# Designing an antibody Fv against a Frankia cupin type-2 domain-containing protein

Target sequence: MALRRVVTGAGPDGAGIFVQDGPAPHVITNDSRPGLEVSYLWSTEEPPSVPGSGAESTRLDQEPVPPAGGTRLISVTYPPGFGLREPAARPPADVDDAAAAPFDDSLLHTTETVDYGVVLRGEICIVLAGGAERALAAGDVLVHNGAAHGWRNRRDEPAVVLYVIVGGRAVGH

Starting Fv, numbered sequentially along each chain: VH: QVQLQESGPGLVAPSQSLSITCTVSGFSLTKFSINWVRQPPGKGLEWLGMILFFGREYYNSALKSRLSISKDNSKSQVFLKMNSLHTDDTARYYCARNGTKSLLYWGQGTTLTVSS VL: DIVLTQSPASLSASVGETVTITCRASGNIDFVLAWYQQKQGKSPQLLVYYTKWLLDGVPSRFSGSGSGTQYSLKINSLQPDDFGSYYCQHMTSSSVTFGGGTKLEIK

A model of the two together, with the target as the first chain:
């Protein structure tokens, strides 16, 4: 699902302007997960200088997990049946899904981030170690503090989740 | 046609550093991630680390203090460096490209012997 | 980190027999398991990805199965070309882990 993205910035005299209005330019797909889409909506690598110009901050080849102090604003579309036991059809052998990997979770994984999520459409389950899970429906909010987790779409409709991913620092041990 | 080829020094003294180059063709390093795997004589496969296509590096936790992986996308080359070599680092070293949750294409490997 | 334990470490069997190699994970790996064959002096070759899917060109006498923490590679009607070492492998977004290997010797 393509979201409309409106970006503001400061013009040469410091006045606010609309820099972009339309779909974001960079969408990641994964052939081994047909229907999985990751739309990059904004990125920062460090605390931003304000006011900003609104110049395009996303790149197709960027790292999906921000560094400490950085952010990613993304939307993820999870196809029906995402993350269920095994693929119903043979997945293509010759793909690299690393860009989608933080969000392609038939696997439990950890990241050095705090994630804020809002379900925009459909329903998605978050699964924790040991198998505990919660279903989140459109309008529900997730705060995820870096523990191992995975995602499941148990419905026959796509789910769309908006994430703000905040890069953190691992606690020493 | 996808190909990977390792080249390295062959013989290195203990305490020295290793540098191995993986030269690839038939795909772009901006679209596929590369792994390093070694195999001591008569032993199993040991993953060393990887560099993802967008540049993030991950390492085997037991070895990470001695390892560095980098790449040059324009030259289609990936580099493995290992410091403070021991005789236990004697192995065949492979580079391998990701497939679906797997290592689909492998180089032929290059042998490193660490000996005085 | 996930640890993969293969068994047996070595196995002898005759041509025509059926053998099974197992791979146990220290935690749920949710079908993300691959199998490799390595013949002496050669690079590993991918046989099976995502638990059960054979790479093109792999004979149908090979089959993979499993779920959760328990996985298997079965080889029906062993042929002389099947001897060598076999490895299971799991991959996450940040790591790759191999099992310890199984050496298959044909009598």
């Amino acid at each position: 699902m393509a979201l409309r993205r409106v970006v503001t910035g400061a013009g040469p005299d410091g006045a606010g302007i609309f820099v972009q209005d339309g779909p974001a330019p960079h969408v990641i797909t994964n052939d081994s997960r047909p229907g999985l889409e990751v739309s990059y909506l904004w990125s920062t690598e460090e605390p931003p200088s304000v006011p900003g110009s609104g110049a395009e901050s996303t790149r197709l080849d960027q790292e999906p997990v921000p560094p400490a102090g950085g952010t990613r604003l993304i939307s993820v579309t999870y196809p029906p049946g995402f993350g269920l036991r095994e693929p119903a059809a043979r997945p293509p052998a010759d793909v690299d899904d690393a860009a989608a990997a933080p969000f392609d979770d038939s696997l439990l994984h950890t990241t050095e981030t705090v994630d804020y999520g809002v379900v925009l459409r459909g329903e998605i389950c978050i699964v924790l170690a040991g198998g505990a899970e919660r279903a989140l429906a459109a309008g529900d909010v997730l705060v995820h503090n870096g523990a191992a987790h995975g995602w499941r779409n148990r419905r026959d409709e796509p789910a769309v989740v908006l994430y703000v991913i905040v890069g953190g620092r691992a606690v020493g041990h | 046609q996808v190909q990977l080829q390792e080249s390295g020094p062959g013989l290195v003294a203990p305490s020295q550093s290793l540098s191995i180059t993986c030269t690839v063709s038939g795909f772009s390093l901006t679209k596929f991630s590369i792994n390093w795997v070694r195999q001591p004589p008569g032993k199993g496969l040991e993953w060393l680390g990887m560099i993802l296509f967008f540049g993030r590096e991950y390492y085997n936790s037991a070895l990470k203090s001695r390892l560095s992986i980098s790449k040059d996308n324009s030259k289609s080359q990936v580099f493995l460096k290992m410091n403070s070599l021991h005789t236990d680092d004697t192995a065949r070293y492979y580079c391998a490209r990701n497939g679906t949750k797997s290592l689909l294409y492998w180089g032929q490997g290059t042998t490193l012997t660490v000996s005085s | 980190d996930i640890v993969l334990t293969q068994s047996p470490a070595s196995l002898s069997a005759s041509v025509g027999e059926t053998v099974t190699i197992t791979c146990r994970a220290s935690g749920n790996i949710d079908f993300v398991l691959a199998w490799y064959q390595q013949k002496q002096g050669k690079s590993p070759q991918l046989l099976v990805y995502y638990t059960k899917w054979l790479l093109d060109g792999v004979p149908s006498r090979f089959s993979g199965s499993g779920s959760g923490t328990q996985y298997s590679l079965k080889i029906n009607s062993l042929q002389p070309d099947d001897f060598g070492s076999y490895y299971c492998q799991h991959m996450t977004s940040s790591s790759v882990t191999f099992g310890g290997g199984t050496k298959l010797e044909i009598k």

Every structure and binding outcome described here is a computational prediction, not a measurement.

## Round 1

Heavy-chain F54N/light-chain W53L brings a predicted decline in affinity from the incumbent, here the starting design. In CDR-H2, Phe54 rests against target Gln62, Glu63, Pro64 and Ala98; in CDR-L2, Trp53 covers target Ala89, Arg90 and Pro91. The variant cannot be placed confidently on the target. Lost aromatic surface is a plausible cause, though either swap could be responsible.

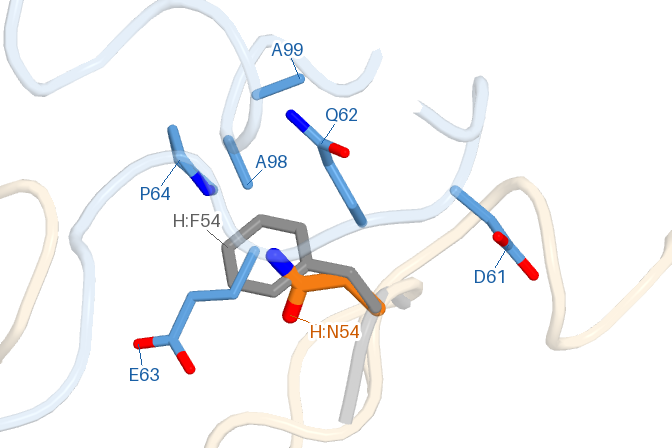
Heavy-chain F54N, laid onto the earlier pose near target Gln62, Glu63, Pro64 and Ala98, with the old side chain gray, the new one orange and the target blue. In every panel, a dashed line is a polar contact in that particular model; the text goes by what most predictions agree on, which may be fewer bonds.

## Round 2

Compared with the incumbent, heavy-chain Y105R/light-chain V32M produces roughly equivalent predicted binding. Arg105 in CDR-H3 forms a salt bridge with target Asp94, which tyrosine only grazes, while Met32 in CDR-L1 keeps valine's contact with target Leu107. Losses elsewhere, including the salt bridge from heavy-chain Lys101 to target Asp104, may offset the gain. The incumbent stays.

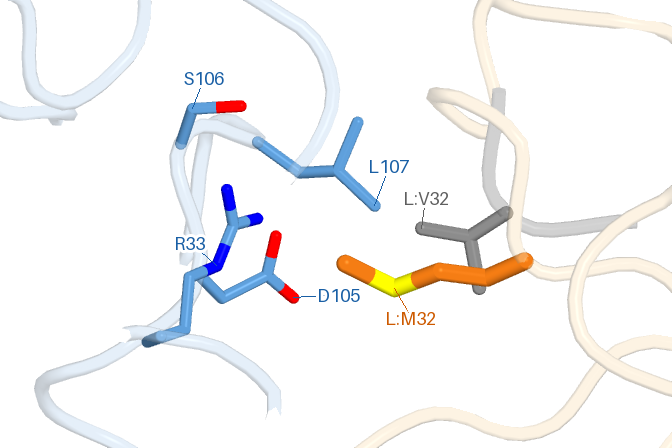
Light-chain V32M near target Arg33, Ser106 and Leu107.

## Round 3

For the heavy-chain K101A/light-chain D30F variant, the predicted affinity holds about steady. Alanine in CDR-H3 gives up lysine's salt bridges to target Asp97 and Asp104, and CDR-L1 position 30 trades contact with target Ser106 for packing against Arg152. The effects may cancel, or both may be small. Neither swap is kept.

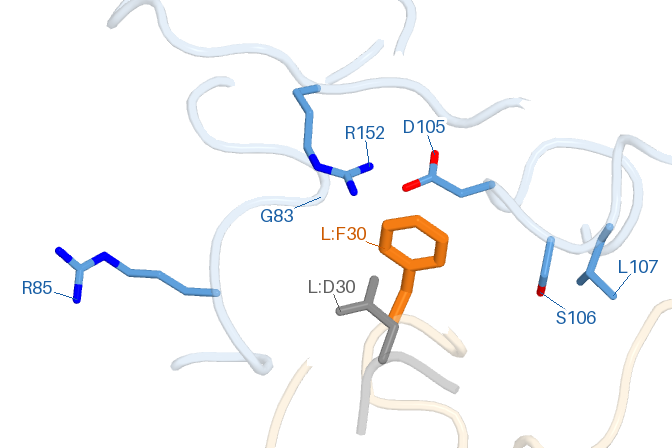
Light-chain D30F near target Ser106, Leu107 and Arg152.

## Round 4

Heavy-chain N98R gives a predicted improvement in affinity over the incumbent. Asn98 in CDR-H3 hydrogen-bonds to target Asp96, whereas arginine forms salt bridges with Asp96 and Asp97 and lies against Ala98. A long, positive side chain appears well suited to this acidic loop. The swap is carried forward.

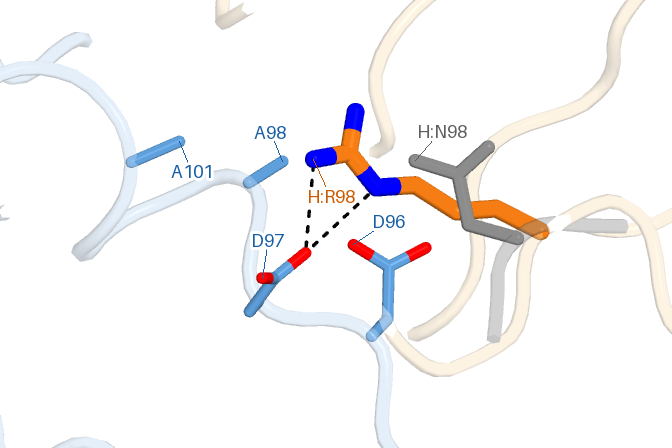
Heavy-chain N98R beside target Asp96, Asp97 and Ala98.

## Round 5

Heavy-chain R97N is predicted to bind about as well as the incumbent. This CDR-H3 position loses its salt bridge to target Asp94 and makes no lasting contact in its place. Heavy-chain Phe32 now touches target Asp94 and Val95, which may compensate. Arg97 is retained.

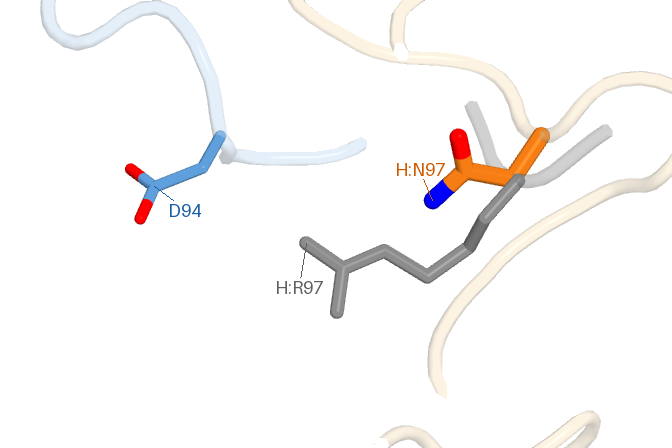
Heavy-chain R97N near target Asp94.

## Round 6

For heavy-chain L52D/T100I, the predicted affinity declines sharply. Asp52 in CDR-H2 loses leucine's contact with target Ala98, and neighboring heavy-chain Phe54 and Arg56 also lose packing. Ile100 in CDR-H3 keeps the backbone hydrogen bonds to target Ala93 and Val95, but cannot make threonine's side-chain bonds to the backbone of Pro92 and Ala93. Either lost polar bonding or added negative charge near an acidic loop could explain the drop. Both swaps are discarded.

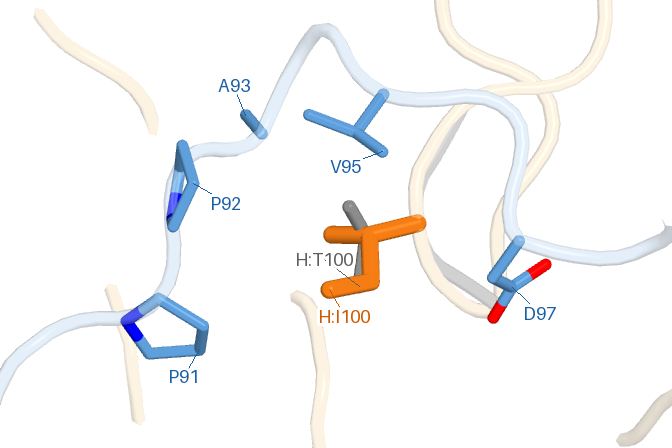
Heavy-chain T100I near target Pro92, Ala93, Val95 and Asp97, with the old binder laid onto the new pose.

## Round 7

With heavy-chain T100Q/light-chain D30F, the prediction is an improvement over the incumbent. Glutamine preserves the hydrogen bonds between the two backbones, and its longer polar side chain reaches target Asn30 and Ser32. Phe30 replaces aspartate's bonds to target Arg33 and Ser106 with broad packing across Gly83, Leu84, Ser106 and Leu107. D30F brought no net gain in round 3, but its partner and background differed, so the credit remains unassigned. Both swaps are kept.

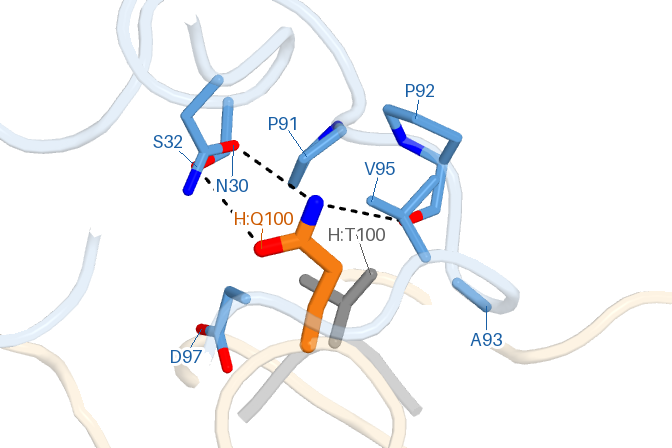
Heavy-chain T100Q among target Asn30, Ser32, Pro92, Ala93 and Val95.

## Round 8

Relative to the incumbent, heavy-chain R56W/light-chain Y49F produces looser predicted binding. Trp56 in CDR-H2 forfeits arginine's salt bridge to target Glu63 and finds no stable partner. At framework position 49, phenylalanine still lies along the target loop but lacks the hydroxyl that bonds to Arg90 and the Pro91 backbone. The pose shifts, suggesting that one or both polar anchors help position the Fv. The incumbent stands.

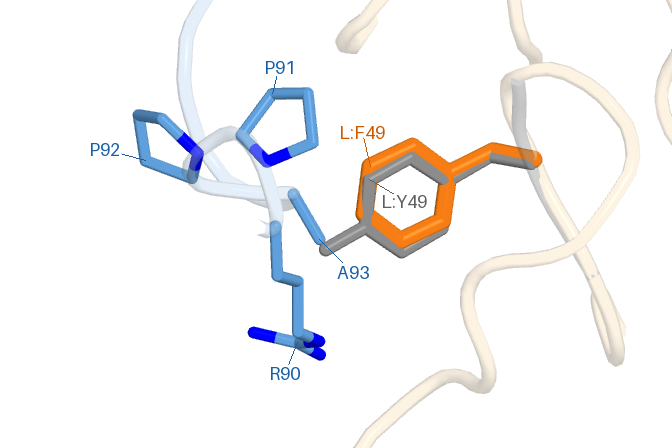
Light-chain Y49F near target Arg90, Pro91, Pro92 and Ala93, with the old binder laid onto the new pose.

## Round 9

For the light-chain Y50V/S93R variant, the computed affinity declines. Tyr50 in CDR-L2 spans target Ser32, Pro87 and Pro91, while valine merely brushes Pro91. Arg93 in CDR-L3 keeps serine's contacts with target Ala101 and Pro102, reaches Val65 and adds a salt bridge to Glu63. Losing the ring may outweigh those additions, although the swaps are not tested separately. Neither is adopted.

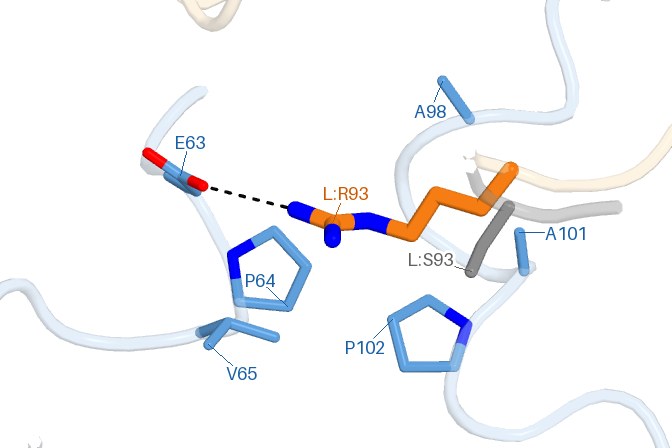
Light-chain S93R near target Glu63, Val65, Ala101 and Pro102.

## Round 10

Heavy-chain S33G/light-chain F31M leads to a predicted decline from the incumbent. Glycine in CDR-H1 retains the backbone hydrogen bond to target Asp96 but loses serine's side-chain bond. Met31 in CDR-L1 touches target Glu86, whereas phenylalanine also covers Arg85. Both swaps thin the interface, so either may contribute, and both are dropped.

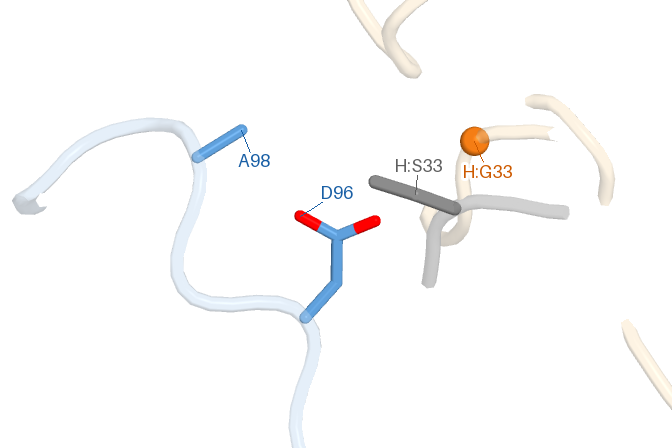
Heavy-chain S33G near target Asp96 and Ala98.

## Round 11

Heavy-chain L104D produces predicted binding comparable to the incumbent's. Leucine in CDR-H3 rests against target Asp94, so the swap brings like charges together. Heavy-chain Gln100 loses its backbone bonds to target Ala93 and Val95, while heavy-chain Gly99 gains one to Asp97. This rearrangement may absorb the cost, but the contacts do not clearly explain the tolerance. Leu104 remains.

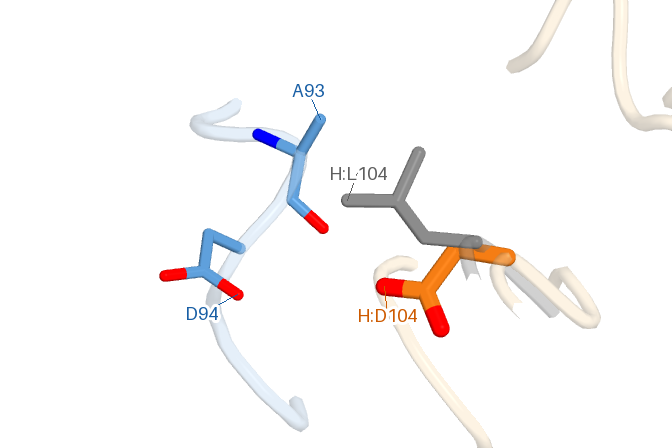
Heavy-chain L104D beside target Ala93 and Asp94.

## Round 12

For heavy-chain F32R/K101Y, the predicted affinity improves. CDR-H1 position 32 exchanges packing against target Asp96 for a salt bridge with Asp94. Tyr101 surrenders lysine's salt bridges, but hydrogen-bonds to target Asn30 and Asp104, keeps the backbone bond to Asp97, and contacts Ser32 and Ala101. Tyrosine's combination of ring and hydroxyl seems to suit this meeting of target loops, though the gain belongs to the pair. Both swaps are carried forward.

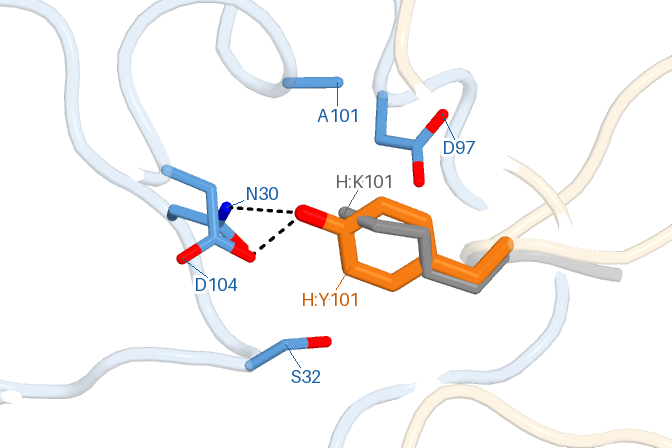
Heavy-chain K101Y among target Asn30, Ser32, Asp97, Ala101 and Asp104.

## Round 13

Light-chain Y50F yields a predicted improvement over the incumbent. Removing the hydroxyl eliminates hydrogen bonds to target Arg33 and the Ser32 backbone, yet the ring stays against Ser32, Arg33, Pro87 and Pro91. Light-chain Phe31 also gains contact with target Pro87. Taken with round 9, this suggests that the ring matters most; the hydroxyl's bonds may not repay the cost of shedding water. Phe50 joins the incumbent.

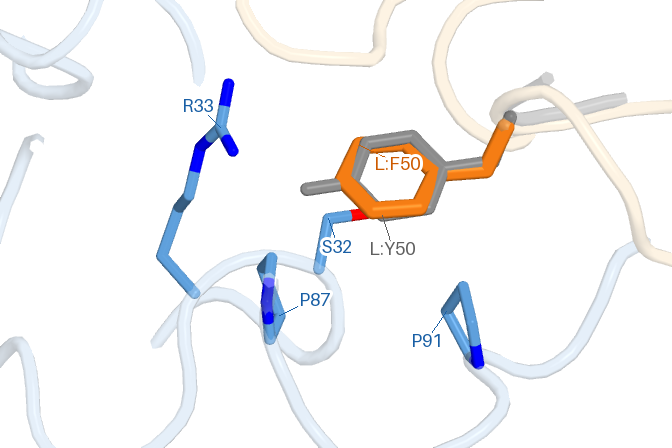
Light-chain Y50F against target Ser32, Arg33, Pro87 and Pro91.

## Round 14

Compared with the incumbent, heavy-chain L104I produces essentially equivalent predicted binding. Isoleucine keeps the contact with target Asp94 and adds Ala93. Since aspartate is also tolerated here, side-chain identity appears to matter little. Leucine stays.

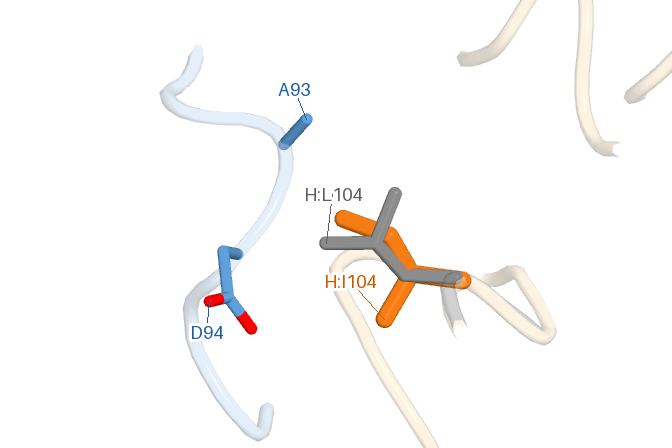
Heavy-chain L104I beside target Ala93 and Asp94.

## Round 15

For the heavy-chain R32Q variant, the predicted affinity falls steeply. Neutral glutamine cannot reproduce arginine's salt bridge to target Asp94, and no reliable pose emerges. The charge probably anchors this design, although earlier designs dock with phenylalanine here, so it is not a universal requirement. Arg32 is retained.

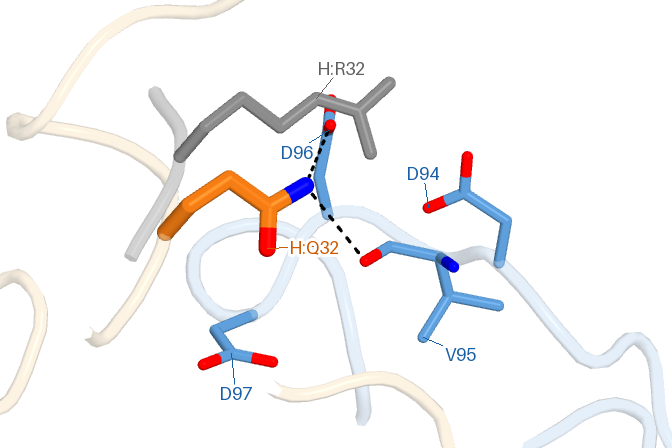
Heavy-chain R32Q near target Asp94, Val95, Asp96 and Asp97.

## What the predictions favor

The best design comes from round 13 and carries heavy-chain F32R/N98R/T100Q/K101Y and light-chain D30F/Y50F. It is predicted to bind far better than the start, with a confidently modelled interface.

Final Fv: VH: QVQLQESGPGLVAPSQSLSITCTVSGFSLTKRSINWVRQPPGKGLEWLGMILFFGREYYNSALKSRLSISKDNSKSQVFLKMNSLHTDDTARYYCARRGQYSLLYWGQGTTLTVSS VL: DIVLTQSPASLSASVGETVTITCRASGNIFFVLAWYQQKQGKSPQLLVYFTKWLLDGVPSRFSGSGSGTQYSLKINSLQPDDFGSYYCQHMTSSSVTFGGGTKLEIK

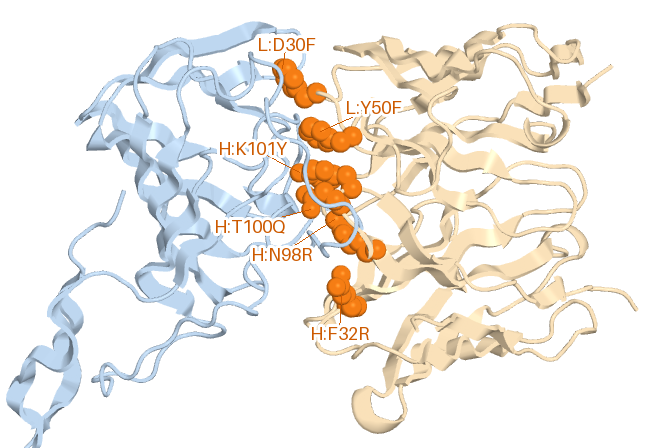
The final complex, with the target pale blue, the binder pale orange and side chains that differ from the start shown as orange spheres.

Against the acidic target stretch from Asp94 to Asp97, the predictions favor arginine at heavy-chain 32 and 98, each supported by a single swap. Added salt bridges do not always pay, however, and heavy-chain 97 and 104 tolerate change. Heavy-chain 100 and 101 appear to suit large hydrogen-bonding side chains, glutamine and tyrosine, that link this loop to target Asn30 and Ser32.

Against target Pro87 and Pro91, light-chain 50 favors an aromatic ring without a hydroxyl. Paired swaps give more tentative support to rings at heavy-chain 54 and light-chain 30, 31 and 53, and to the polar anchors heavy-chain Ser33, heavy-chain Arg56 and light-chain Tyr49.

The changes to avoid are glutamine in place of heavy-chain Arg32, smaller side chains in place of the interface rings, and the combination of an acid at heavy-chain 52 with a nonpolar residue at heavy-chain 100.